This site asks a binder to cover exposed aromatic rings while accommodating the charged side chains around them. Burying the rings is generally favorable, but any polar group buried along with them needs a partner to replace the water it loses. The target is sulfatase-modifying factor enzyme 1 from Spirosoma oryzae, possibly a single domain of it, and the binder is a 68-residue minibinder. All structures and binding effects here are predicted; none is measured.

Target sequence: MDPSFNTCLPSSPCPGRRIWSVDDIRRADRDAGRYYFSRNTMRAFRSRVGDKIHIGPGGIYFVTSEQREWNTERRYTVRQFNMATCGVDTVGEFMQYDTNPQAHRAAARFARF

Starting binder: QSLKDFLYELYDKIGKSPEQKFNFKHLIKQILKEYKQNGKIPKETKLILYSFLRKYGINPKIVKEYFN

The binder presents two helices. Helix 2 faces the target's F45, F94 and nearby charged residues, while helix 3 lies along the target's R34 to T41. Every substitution is in the binder, and each step is compared with the baseline, the best design so far.

## Step 1: N23S+I48A

N23S+I48A ranks lower than the starting design. In the baseline, N23 rests against target F45 and I48 against target T41. Both replacements are shorter and might leave gaps, but the variant cannot be placed reliably enough to tell.

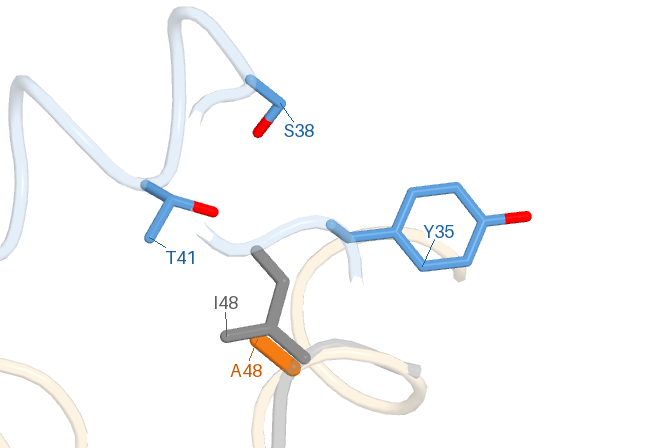
I48A is overlaid on the baseline pose near target Y35, S38 and T41, with the old side chain gray, the new one orange and target residues blue. These views use one predicted model apiece and draw its polar contacts as dashes; the description keeps to bonds found in a majority of the models.

## Step 2: N23D+S51N

The calculation disfavors N23D+S51N. Binder S51 normally touches target R34 and hydrogen-bonds to its backbone. Asparagine needs more room there, and aspartate brings a charge toward the face of target F45. Either could be costly, though the binding geometry is unresolved.

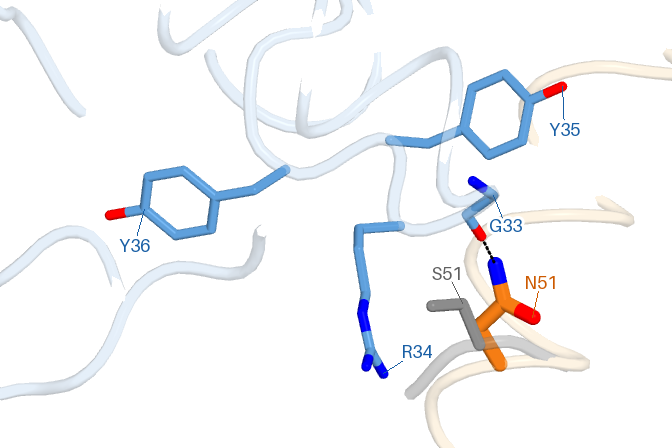
S51N is shown with target G33, R34, Y35 and Y36.

## Step 3: E44D+S51D

E44D+S51D also ranks lower, and its placement is uncertain. Binder E44 hydrogen-bonds to target S38 and N40, which a shorter acid may struggle to reach. Aspartate at 51 might seem a match for target R34, but the serine's hydrogen bond is to the backbone, where a carboxylate could meet an unwelcome carbonyl oxygen.

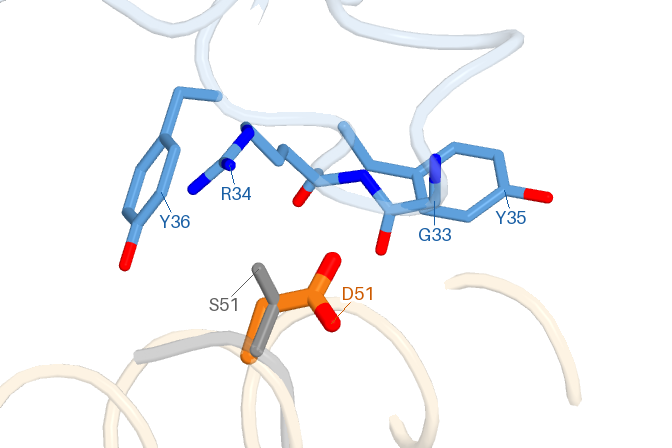
S51D is overlaid on the baseline pose beside target G33 to Y36.

## Step 4: E19G+H26E

With E19G+H26E, the design ranks lower. Binder E19 forms a salt bridge with target R79, hydrogen-bonds to T90 and leans on F94; glycine has no side chain to do any of this. H26E puts an acid where histidine meets target R46, but without a dependable model there is no evidence of a compensating ion pair.

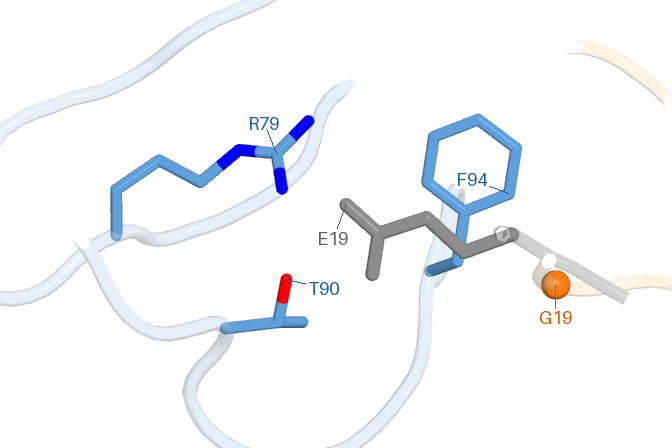
E19G is overlaid on the baseline pose with target R79, T90 and F94.

## Step 5: E19P+I48Q

E19P+I48Q is disfavored. Proline can be tolerated near the start of a helix, but it lacks the carboxylate that engages target R79 and T90. Glutamine makes the contact with target T41 more polar. No clear binding mode emerges to distinguish these possible costs.

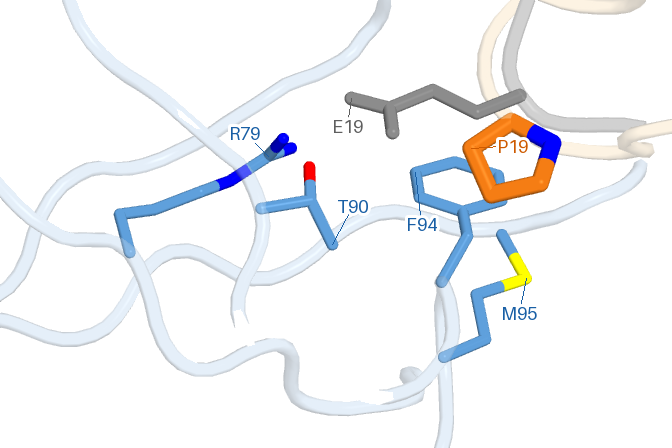
E19P is overlaid on the baseline pose among target R79, T90, F94 and M95.

## Step 6: H26I+S51Q

H26I+S51Q ranks below the baseline. Isoleucine offers no side-chain hydrogen bond to target R46, and glutamine may be too large for the serine's place against target R34. Both explanations rest on the baseline structure, since the variant's position is poorly defined.

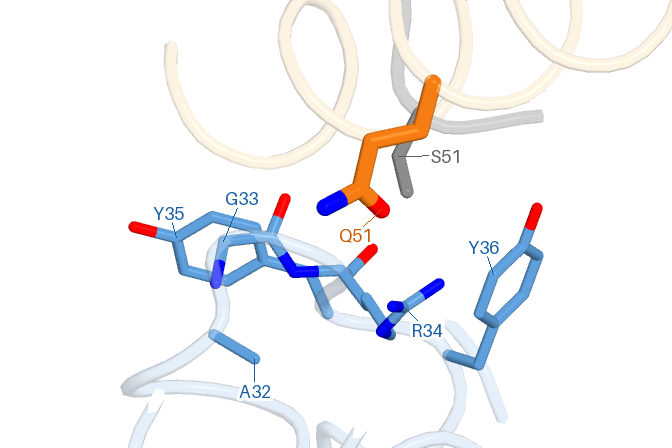
S51Q is overlaid on the baseline pose alongside target A32 to Y36.

## Step 7: E19R+S51R

The calculation disfavors E19R+S51R and finds no convincing arrangement for it. Position 19 now carries the same charge as its former partner, target R79, and position 51 brings a long cation toward target R34. Repulsion and crowding are both plausible.

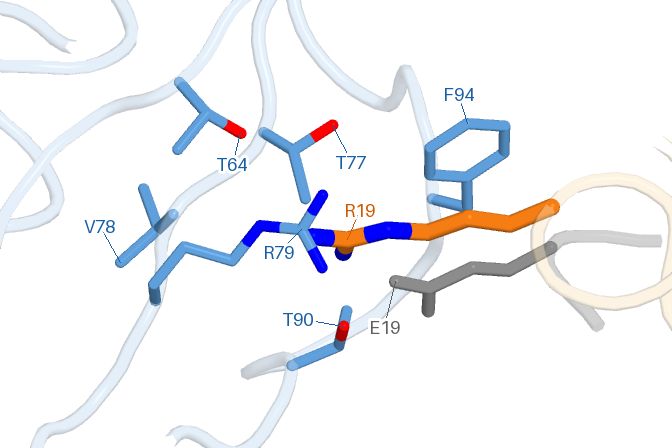
E19R is overlaid on the baseline pose near target T64, T77, V78, R79, T90 and F94.

## Step 8: N23Q+S51A

N23Q+S51A ranks higher and becomes the baseline. Q23 keeps the contact with target F45, and A51 still sits against target R34, although the serine's backbone hydrogen bond is gone. That bond is evidently dispensable in this pair, and small size may matter more at 51. Both new residues also favor a helix more than the old ones do, but their contributions cannot be separated.

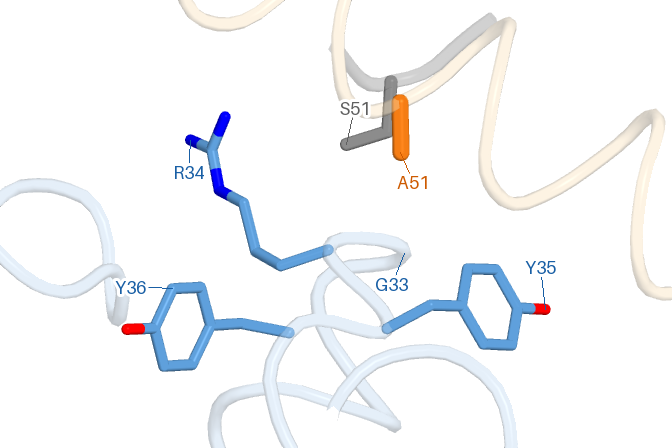
S51A is shown beside target G33, R34, Y35 and Y36.

## Step 9: L47I+R54N

L47I+R54N ranks far lower. Binder L47 lies against target Y35, whereas R54 only grazes target G33. Isoleucine keeps leucine's volume but branches nearer the backbone, which may spoil the fit to the ring; asparagine removes a charge and is a poorer helix former. The variant has no trustworthy placement, leaving the cause open.

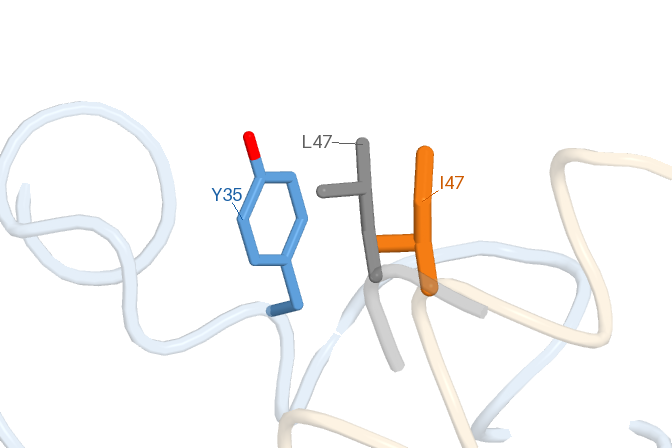
L47I is shown next to target Y35.

## Step 10: L47Y+I48M

L47Y+I48M is disfavored by the calculation. Y47 still meets target Y35, and M48 settles against target N40 and T41, which I48 only brushes in this baseline. Binder Q23 also gains contact and a hydrogen bond with target Y36, while binder E44 loses its hydrogen bond to target N40. That loss may contribute, but the contacts do not fully explain the result.

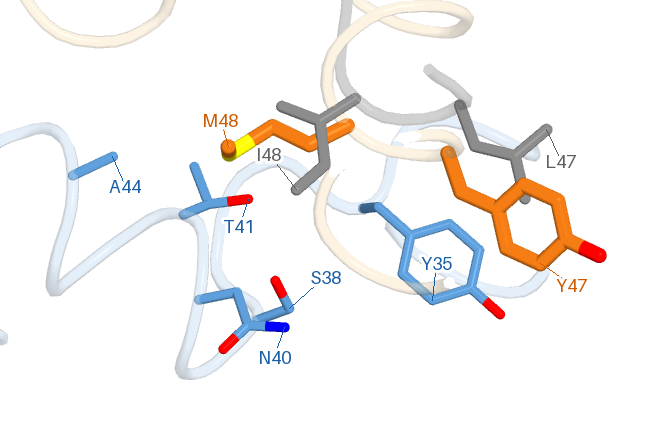
I48M and L47Y are shown with target Y35, S38, N40, T41 and A44.

## Step 11: E19L+A51K

E19L+A51K ranks far below the baseline. Leucine could in principle cover target F94, but cannot replace the polar bonds to target R79 and T90. Lysine adds length and positive charge beside target R34. These concerns echo earlier steps, though again the complex cannot be modelled with confidence.

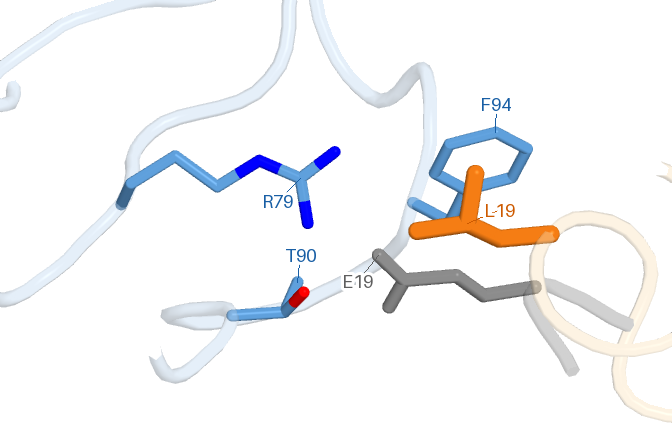
E19L is overlaid on the baseline pose with target R79, T90 and F94.

## Step 12: K25F+L27A

The calculation strongly disfavors K25F+L27A, and leaves its orientation uncertain. Phenylalanine cannot maintain the salt bridge from binder K25 to target E69. L27 makes only glancing contact with target F45, but trimming it to alanine could also weaken the binder's own packing.

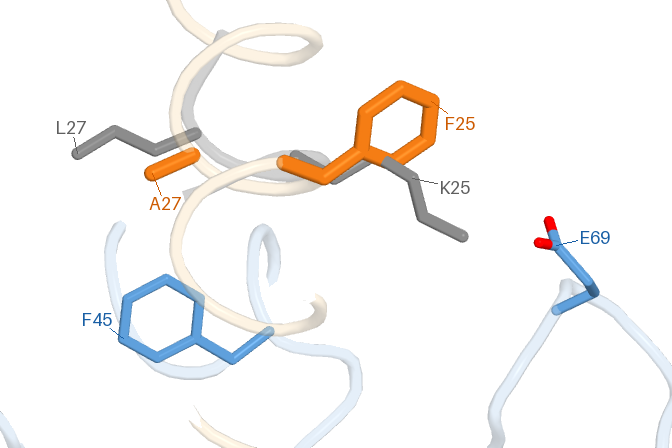
K25F and L27A are overlaid on the baseline pose near target F45 and E69.

## Step 13: H26N+I58V

H26N+I58V ranks far higher, and both substitutions are carried forward. In the outgoing baseline, H26 hydrogen-bonds to target R46 and the backbone of target R68. N26 keeps the R46 bond, gives up the other and rests against target F45. Binder L27 now engages F45 too, while binder F22 loses contact with target Q67.

The smaller amide may let helix 2 seat better around F45. Position 58 lies in a loop and makes no persistent target contact with either residue, but an indirect contribution from valine cannot be excluded.

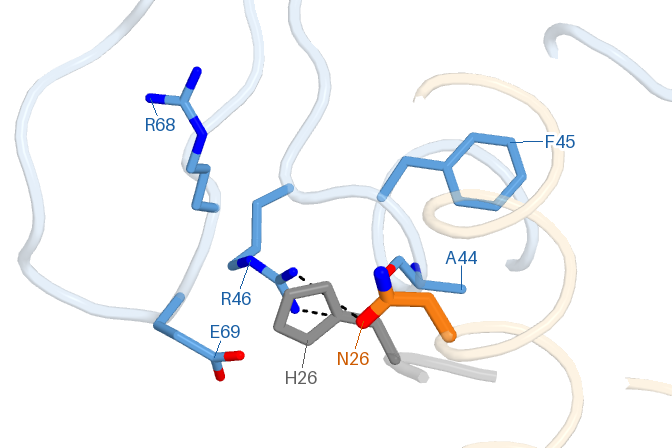
H26N is shown among target A44, F45, R46, R68 and E69.

## Step 14: E44R+L47N

With E44R+L47N, the design ranks far lower. E44 touches and hydrogen-bonds to target N40 in the baseline, and L47 covers target Y35; neither replacement keeps a stable contact. The binder moves, and on helix 2, F22 and L27 lose target F45 while N26 loses its bond to target R46. This suggests that the helix 3 contacts help position the whole interface.

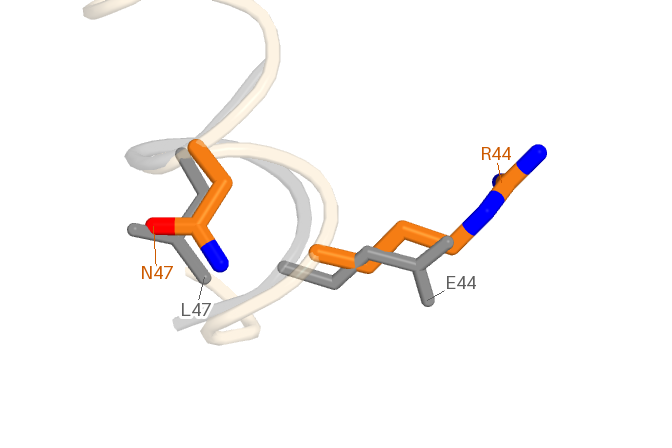
E44R and L47N are shown with the old binder overlaid on the new pose, and no target residue close enough to draw.

## Step 15: F24M+L49F

F24M+L49F is favored by the calculation and becomes the baseline. Neither position consistently touches the target, before or after. Elsewhere, binder F22 loses contact with target M95 and binder I48 with target N40, so the contacts do not explain the gain. Altered packing within the binder is one possibility.

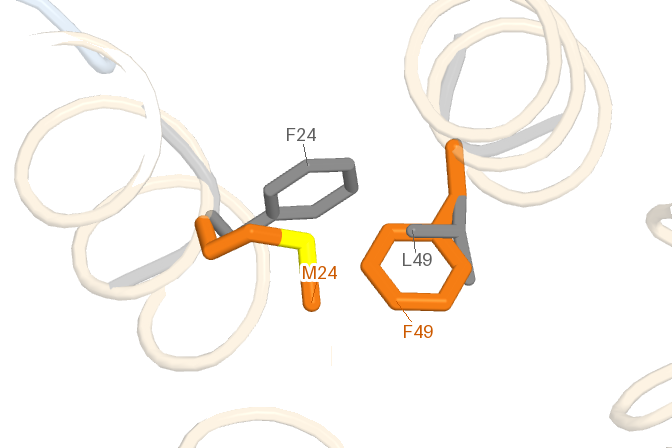
F24M and L49F are shown with no target residue close enough to draw.

## Step 16: L27T+L47Y

L27T+L47Y is strongly disfavored. T27 only skims target F45, which leucine contacts well, and Y47 fails to hold target Y35. The binder changes position, losing the contact from its F52 to target Y36 and the hydrogen bond from its K55 to the backbone of target V88. Y47 does reach Y35 in step 10, so its disengagement here probably depends on T27 or the changed baseline.

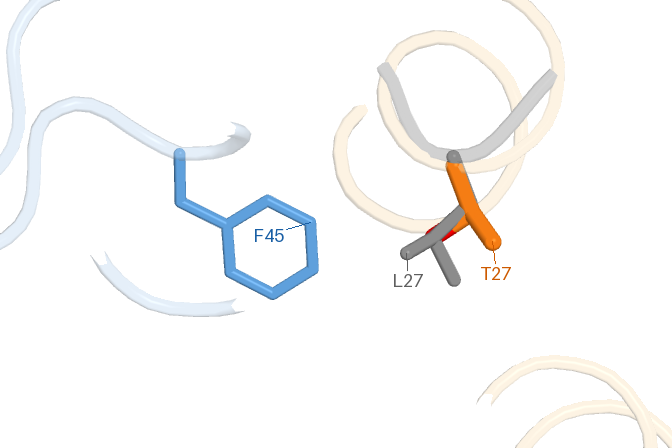
L27T is shown next to target F45.

## Step 17: Q23K+L27W

Q23K+L27W ranks far lower. K23 still touches target F45 but places a positive charge near target R79. W27 extends beyond F45 to target N40 and T41. Although binder A51 gains target Y35, binder L47 loses it, and binder F52 loses target Y36 and T41. The bulky indole may displace helix 3, with charge repulsion as a second possible cost.

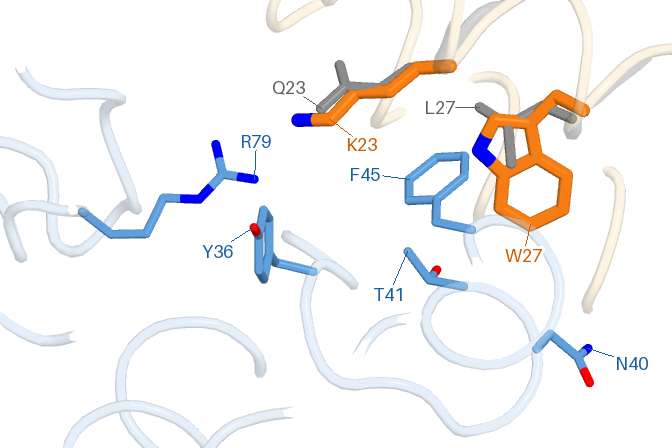
L27W and Q23K are shown with target Y36, N40, T41, F45 and R79.

## What this target wants

The best design is the one from step 15, carrying N23Q+F24M+H26N+L49F+S51A+I58V. It ranks far higher than the start, and its interface is predicted with confidence.

Final binder: QSLKDFLYELYDKIGKSPEQKFQMKNLIKQILKEYKQNGKIPKETKLIFYAFLRKYGVNPKIVKEYFN

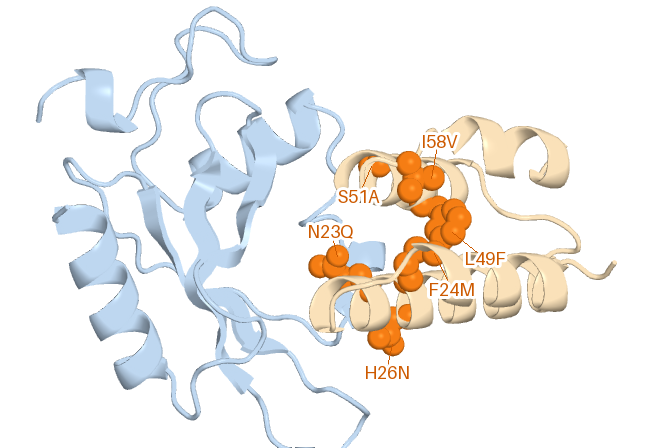
The final complex is shown with the target pale blue, the binder pale orange and side chains that differ from the start as orange spheres.

The predictions favor a close-fitting cluster around target F45, formed by binder F22, Q23, N26, L27 and F52. The two phenylalanines, never substituted, also reach outward: F22 to target E66, R68 and F94, and F52 to target Y36 and T41. Neutral amides suit 23 and 26, with N26 bonding to target R46. Medium-sized aliphatic side chains suit the rest: leucine at 27, and L47 and I48 against target Y35.

Around this cluster, the favored design keeps an acid at 19 for target R79 and T90, and K55 for the backbone of target V88. A lysine pairs with target E69, although K29 now does the job that K25 does at the start. Position 51 appears to need a small residue, and glutamate at 44 is worth retaining, though it is not among the final model's main contacts.

The calculation argues against removing the acid at 19, enlarging 51, bringing positive charge near target R79, or replacing the leucines at 27 and 47. Because every step changes two residues, these preferences are inferences from pairs, and their effects on binding remain predictions.